The binder covers a surface of a Roadblock/LAMTOR2 domain-containing protein from Asanoa where a helix, a short loop and an exposed strand run together. In the starting design, the minibinder's second strand pairs with that strand, while its two helices rest against the largely nonpolar face of the target helix.

Target sequence: MDTDRAIAAALRALREVPDVIGSVLAGPDGLLISSDVDRVEPDTVAAMAAATVGLGRRFAETVGLGLHRETVIQADGGCLVSYAAGAALLTVVAMPQANLALVHHTSRTVAHRLGVLVEELAAQPPGRAPGGNPPPAPPARDPLPRRNTRPTGSGRPSAARS

Starting binder: MSDDKKIPDPVVEVRLKNPDSDDDKPRYINIYFYFDKPVYKSQVNKIKQELRKIIKESLGLDDDNLTAKEIKELFRDNPDDMEIYVYEEDR

A model of the two together, with the target as the first chain:
Amino acid sequence: MDTDRAIAAALRALREVPDVIGSVLAGPDGLLISSDVDRVEPDTVAAMAAATVGLGRRFAETVGLGLHRETVIQADGGCLVSYAAGAALLTVVAMPQANLALVHHTSRTVAHRLGVLVEELAAQPPGRAPGGNPPPAPPARDPLPRRNTRPTGSGRPSAARS
Amino acid sequence: MSDDKKIPDPVVEVRLKNPDSDDDKPRYINIYFYFDKPVYKSQVNKIKQELRKIIKESLGLDDDNLTAKEIKELFRDNPDDMEIYVYEEDR
Repeated sequence: MDTDRAIAAALRALREVPDVIGSVLAGPDGLLISSDVDRVEPDTVAAMAAATVGLGRRFAETVGLGLHRETVIQADGGCLVSYAAGAALLTVVAMPQANLALVHHTSRTVAHRLGVLVEELAAQPPGRAPGGNPPPAPPARDPLPRRNTRPTGSGRPSAARS
Repeated sequence: MSDDKKIPDPVVEVRLKNPDSDDDKPRYINIYFYFDKPVYKSQVNKIKQELRKIIKESLGLDDDNLTAKEIKELFRDNPDDMEIYVYEEDR
């Protein structure tokens, strides 16, 4: 799980930016890969980011605006800033007063890092995967969050015990 | 010291009124889209029309995928409350 821990650490580092309260890494289909948020539903953030980034990409394709870069959703309760992270999407959750220039500076670096890590997950070589400690693969179908069930209850679910 | 935030202008801004907001204190949702190509003055009206068409088509989709569902939730099937701004390069 070296790559999963590196992803979690990269998300954690975003909290050092003033007024950033968390972040979510997801596929462009809206399926959660990893999250570090407390007061928002990470599956909701992932789905909303995929929807708005997908809309922006459709804008770029249809009217010829080149490559879609960022999408910012700003509301009175806070903002979501979405970045491409390779084939994935990084969404940073920030307070409404956040300085978006500072957020962009760190988040672009972290998004680049996350893109490399996501590519490593997808290309996992046999000799590298679980170089440490994973138990024998159970019949669990959740080595990575891809089409995982969306959590619907139990407030803050515990870390999975596999 | 000038540490007020400096946010680059987007290429496209979509502004939605939050329907749960008070009439005398309306709240808004702003969606800013950034692209690597500029829009020039002669393109603005055509692009606004195309963007509105794309959003309305997304609201009318019957498919049940996450992006169509979330677009419908975000816009609440209310395109009359939607304002689209296109930011042009000076030229």

Every structure and outcome here is a computational prediction, and none comes from an assay.

## Variant 1: V12S, Y34T, E70D

With V12S, Y34T and E70D, predicted affinity is far lower than for the starting design. Binder Y34 lies against target E70 and makes backbone hydrogen bonds to target R69 and E70; threonine keeps only the bond to R69. The shorter binder D70 largely withdraws from target A47 and M48, and S12 loses a glancing contact with target F59. Any of these losses could contribute.

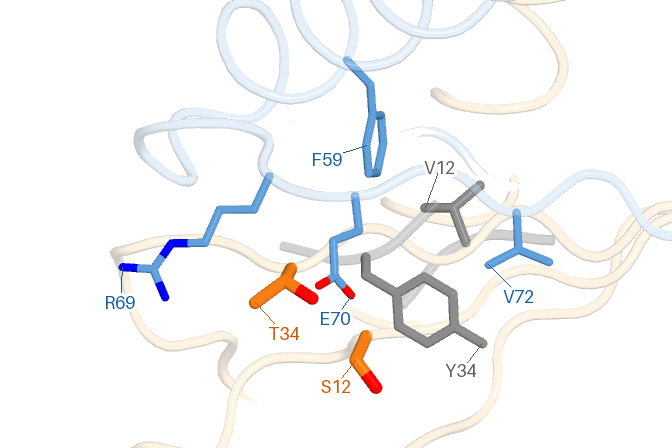
Y34T and V12S near target F59, R69 and E70, with old side chains gray, new ones orange and target residues blue. The close-ups each come from a single predicted structure, whose polar contacts are dashed; the text follows the consensus of the predictions, so the two can differ.

## Variant 2: R27K, I54V

R27K with I54V leaves predicted binding about the same. Lysine gives up the salt bridge to target D76, while valine still reaches target R58, F59 and T62. Unless the effects cancel, the bridge seems dispensable and a smaller branched side chain adequate at binder position 54.

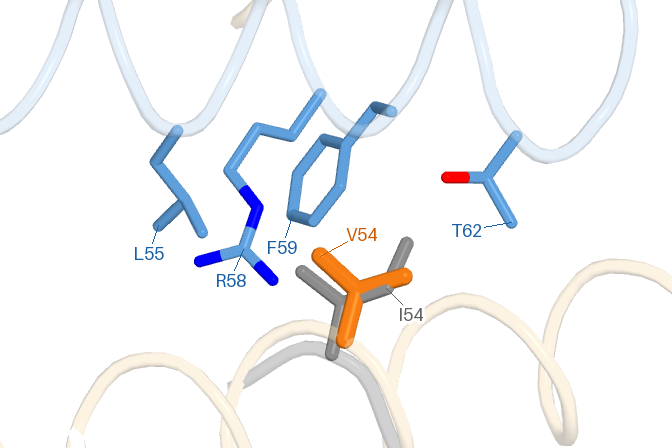
I54V beside target L55, R58, F59 and T62.

## Variant 3: K6Y, V11I

The pair K6Y and V11I is computed to be roughly neutral. The original residues only graze target A101 and L65, respectively, and neither replacement finds a lasting contact, so these positions appear peripheral.

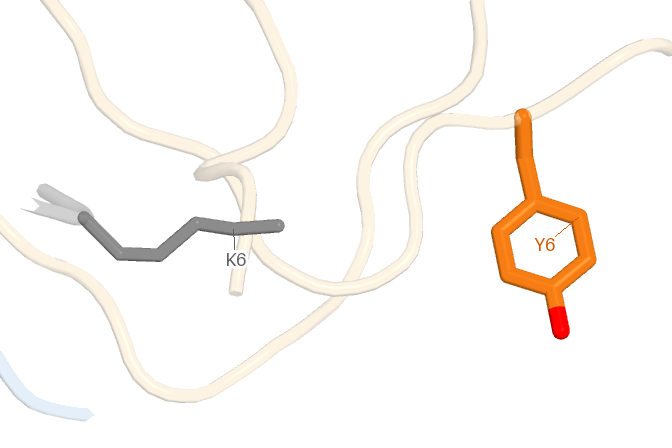
K6Y, with no target residue near enough to draw.

## Variant 4: D36N, K37L, I55L, S58G

Together, D36N, K37L, I55L and S58G are expected to hurt. The binder loop keeps its backbone bonds to target L65 and L67, but L37 no longer rests against L65, and G58 loses serine's hydrogen bond to target R58. The new leucine at binder position 55 keeps the same partners. Glycine may also destabilize the binder's first helix, though no replacement is tested alone.

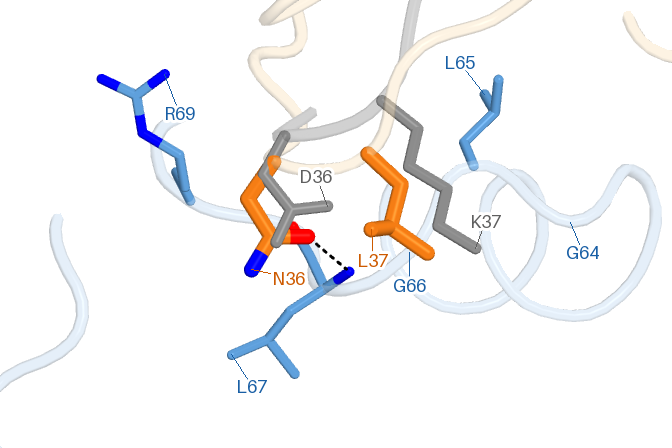
D36N and K37L along target L65, G66, L67 and R69.

## Variant 5: I31S, F33L, E57W, E70I

The modelled interaction gets much weaker with I31S, F33L, E57W and E70I. Binder F33 spans the target's helix and strand, touching L55, G56, F59 and T71, whereas leucine here reaches only T71. Binder S31 retains little of the contact with target I73, and W57 forfeits the salt bridge to target R58; binder I70 keeps its neighbours. Thinner nonpolar packing along the paired strand is a plausible cause.

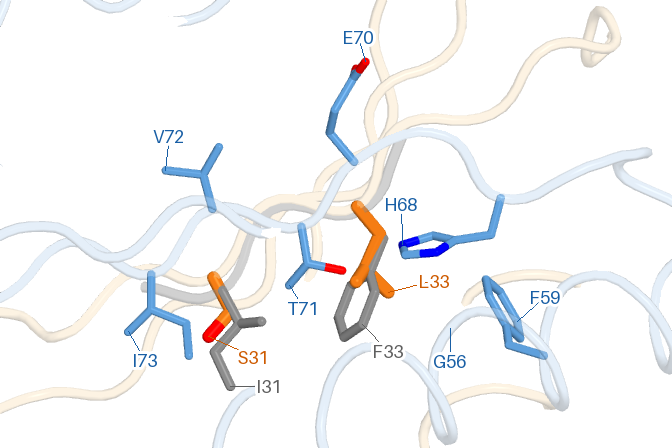
F33L and I31S facing target G56, F59, T71 and I73.

## Variant 6: V14I, L51M

V14I and L51M are predicted to boost binding, and this variant replaces the starting design as the current lead. Binder V14 has no stable contact, but isoleucine, one carbon larger, reaches target F59, which methionine touches as leucine did. Fuller enclosure of that ring may explain the gain. The binder also shifts, bringing its E89 into a salt bridge with target R69.

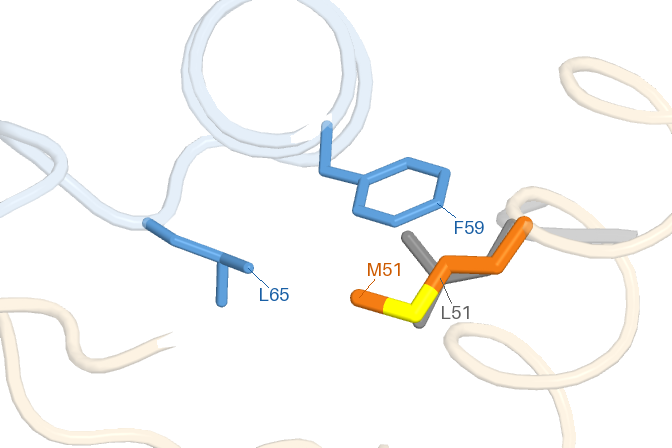
L51M next to target F59 and L65.

## Variant 7: E13V, I31M, M51K

Adding E13V, I31M and M51K is computed to be strongly unfavorable. Lysine abandons methionine's contact with target F59, probably because a charge fits poorly in that nonpolar patch. Binder M31 only brushes target I73, which isoleucine covers well, and binder position 13 has no lasting contact either way.

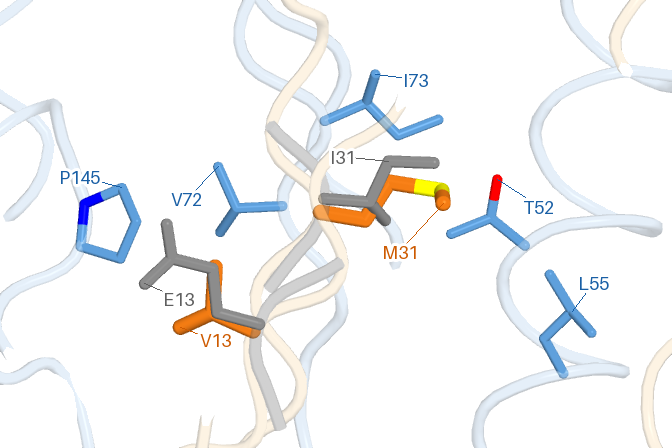
I31M and E13V with target T52, L55, V72 and I73.

## Variant 8: I31V, I54W, Y85T

Predicted affinity is much lower with I31V, I54W and Y85T. Binder V31 still meets target I73, and position 85 stays off the interface. Tryptophan, however, trades target F59 and T62 for L55, and as the binder moves, its I14, F35 and I55 also leave F59. The bulky ring may be prying this cluster apart.

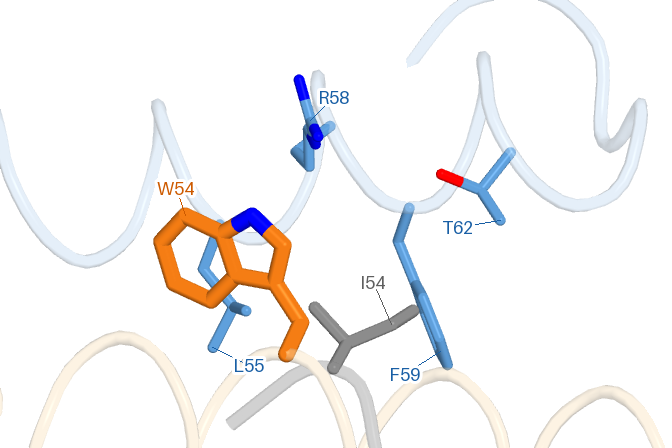
I54W against target L55, R58, F59 and T62.

## Variant 9: N30S, E70A, I71F

With N30S, E70A and I71F the modelled interaction gets stronger, and all three join the current lead. Each keeps its target partners: S30 the backbone of Q74, A70 the pair A47 and M48, and F71 the pair A51 and L55. Removing a charge and enlarging a hydrophobic side chain may suit this nonpolar stretch. The binder also resettles, its I31 reaching target T52 and its T67 bonding to the backbone of target D29.

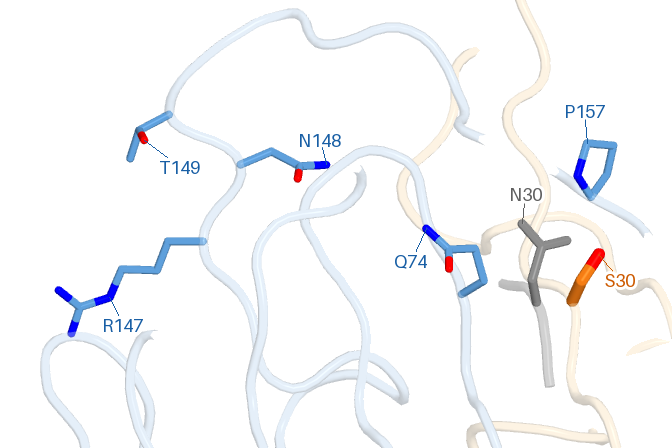
N30S near target Q74, R147 and N148.

## Variant 10: Y34T, F35R, Y87L

Y34T, F35R and Y87L are predicted to diminish binding. Binder F35 nestles among target F59, A60, L65 and H68; arginine keeps only L65 and bonds to the backbone of target G64. Binder T34 now pairs with target L67 instead of R69 and E70, and S30 lets go of target Q74, suggesting that the strand slips out of register. Binder L87 remains by target A159.

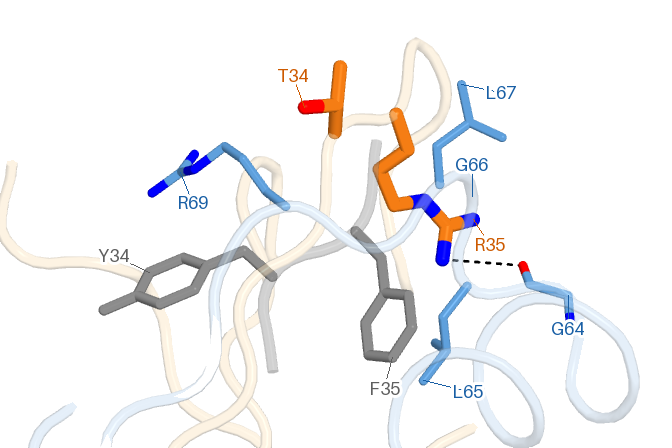
Y34T and F35R beside target G64, L65, L67 and R69.

## Variant 11: L66M, Y87I

Predicted affinity hardly moves with L66M and Y87I. Methionine keeps target D43 but loses A47, and isoleucine exchanges target A159 for R161, near the chain's end. Neither original contact looks essential.

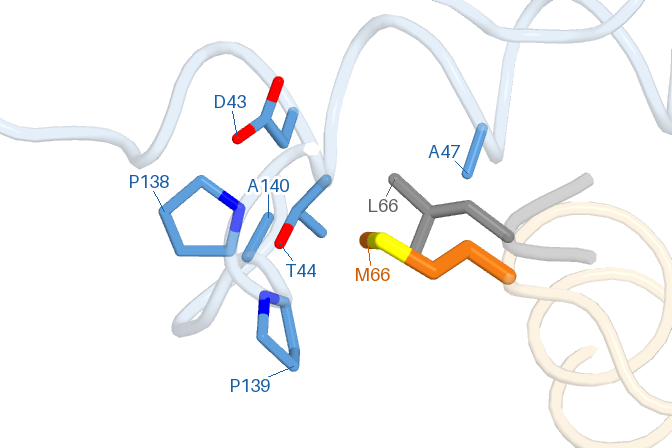
L66M near target D43, T44 and A47.

## Variant 12: I54Q, A70W, E73F

The combination I54Q, A70W and E73F is computed to be unfavorable. Glutamine gains a hydrogen bond to target T62 but sets a polar group beside F59. Tryptophan bonds to target T52 while losing A47, and binder L74 comes away from target M48. Binder F73 finds no partner. The new hydrogen bonds apparently do not repay the disturbed packing.

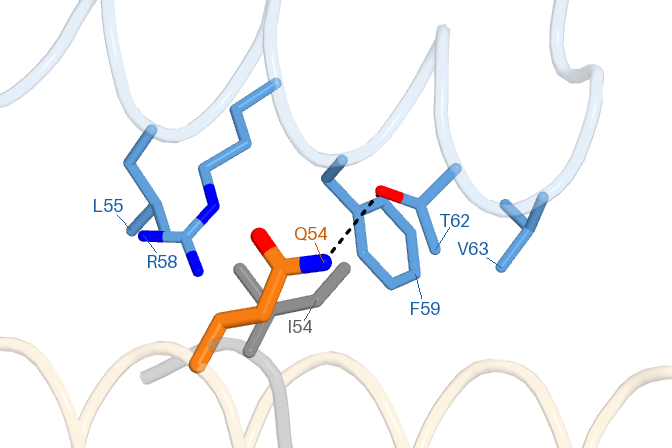
I54Q among target R58, F59, T62 and V63.

## Variant 13: I47K, S58I, T67A, V86I

I47K, S58I, T67A and V86I are expected to help, and all four enter the current lead. Lysine preserves the contact with target V63, adds L65 and hydrogen bonds to the V63 backbone, a good match for free carbonyls at a helix end. Binder I58 and A67 give up hydrogen bonds to target R58 and D29, so those seem expendable, and I86 stays off the interface. Lysine offers the clearest explanation, but its effect is not isolated.

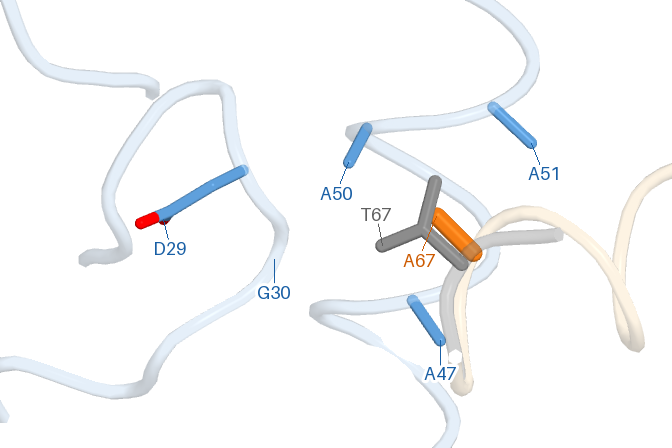
T67A near target D29, A50 and A51.

## Variant 14: F33L, L66F, F71W, F75M

F33L, L66F, F71W and F75M make the modelled interaction far weaker. Binder F71 and F75 both cover target L55; tryptophan turns to target M48 and I73, and methionine disengages. Binder L33 loses only target G56, while F66 gains a firmer contact with target A47. Uncovering target L55 may matter, as may the loss of backbone bonds from binder D36 and K37 to target L65.

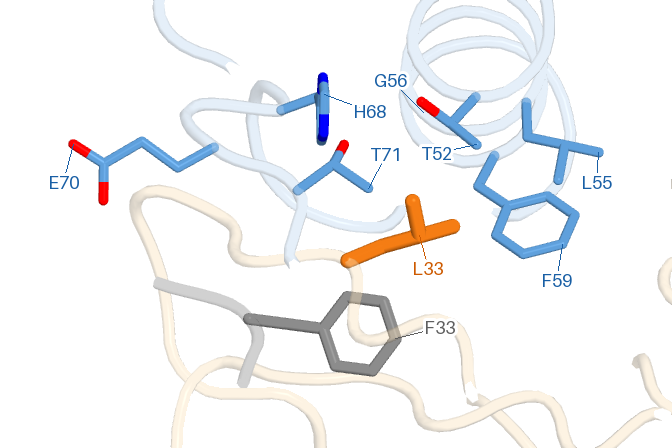
F33L facing target L55, G56, F59, H68 and T71.

## Variant 15: P8E, E13L, F35Y, L66P

P8E, E13L, F35Y and L66P bring no appreciable change in predicted affinity, so the current lead stands. Tyrosine occupies much the same pocket as phenylalanine, losing target F59 but bonding to the backbone of target G56. Proline settles against target G30 and L31, and binder positions 8 and 13 remain without partners.

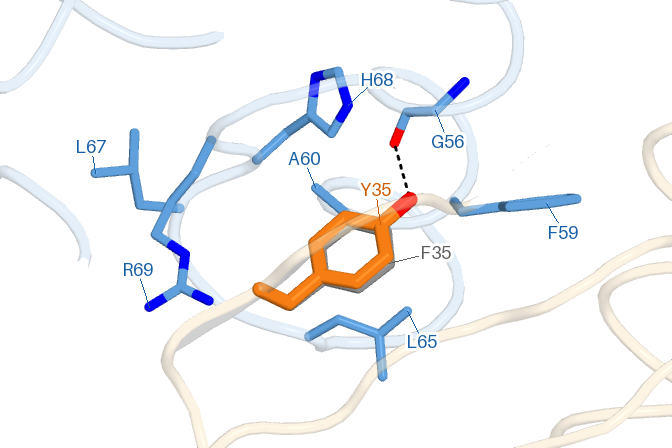
F35Y among target G56, F59, A60, L65 and H68.

## Variant 16: S30A, I54F

Predicted affinity is lower with S30A and I54F. Alanine keeps the backbone bond to target Q74. Phenylalanine holds target F59 but loses R58 and T62, and the salt bridge from binder E57 to target R58 breaks. As with tryptophan, a ring seems the wrong shape at binder position 54.

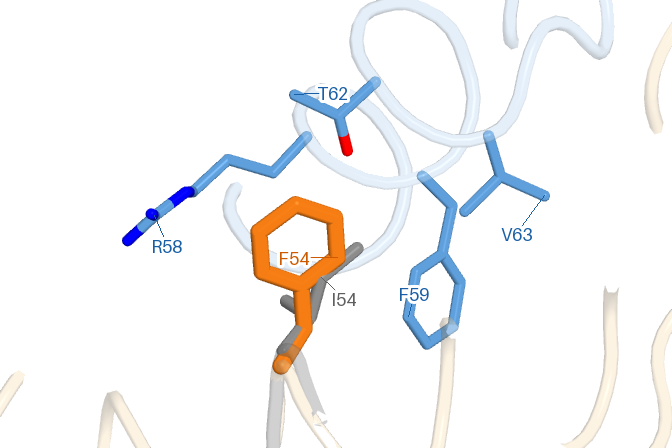
I54F beside target R58, F59, T62 and V63.

## The final design

The best design is variant 13, carrying V14I, N30S, I47K, L51M, S58I, T67A, E70A, I71F and V86I. Its predicted affinity is far higher than the starting design's, and its interface is modelled with confidence.

Final binder: MSDDKKIPDPVVEIRLKNPDSDDDKPRYISIYFYFDKPVYKSQVNKKKQEMRKIIKEILGLDDDNLAAKAFKELFRDNPDDMEIYIYEEDR

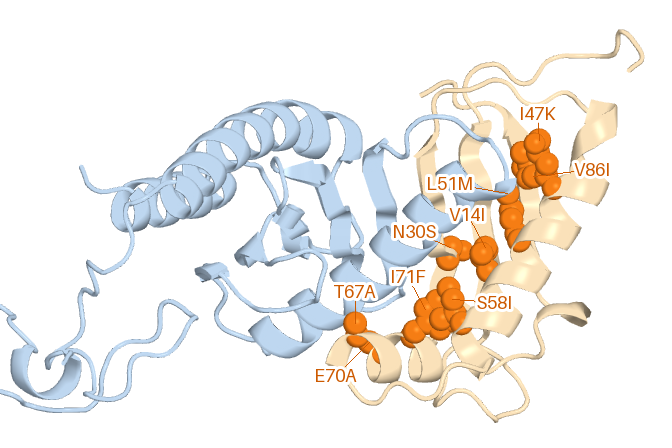
The final complex, with the target pale blue, the binder pale orange and the replaced side chains as orange spheres.

## What this target wants

The predictions favor a binder strand and loop, positions 30 to 37, whose backbone pairs with the target between L65 and Q74. Along it they prefer isoleucine at 31 and aromatic rings at 33, 34 and 35, with tyrosine tolerated at 35.

Target F59 is best surrounded by nonpolar side chains, here binder I14, F33, F35, M51, I54 and I55, with compact, branched isoleucine or valine at 54. Binder F71 and F75 cover target L55, and a small alanine at binder position 70 suits target A47 and M48. Charged residues fit at the rim, where binder K47 meets the end of the target helix and E57 and E89 pair with target R58 and R69.

The predictions argue against shrinking the strand's aromatic residues, placing charges at binder positions 35 or 51, or putting a ring or polar group at 54. Because the replacements come in groups, each of these preferences remains an inference.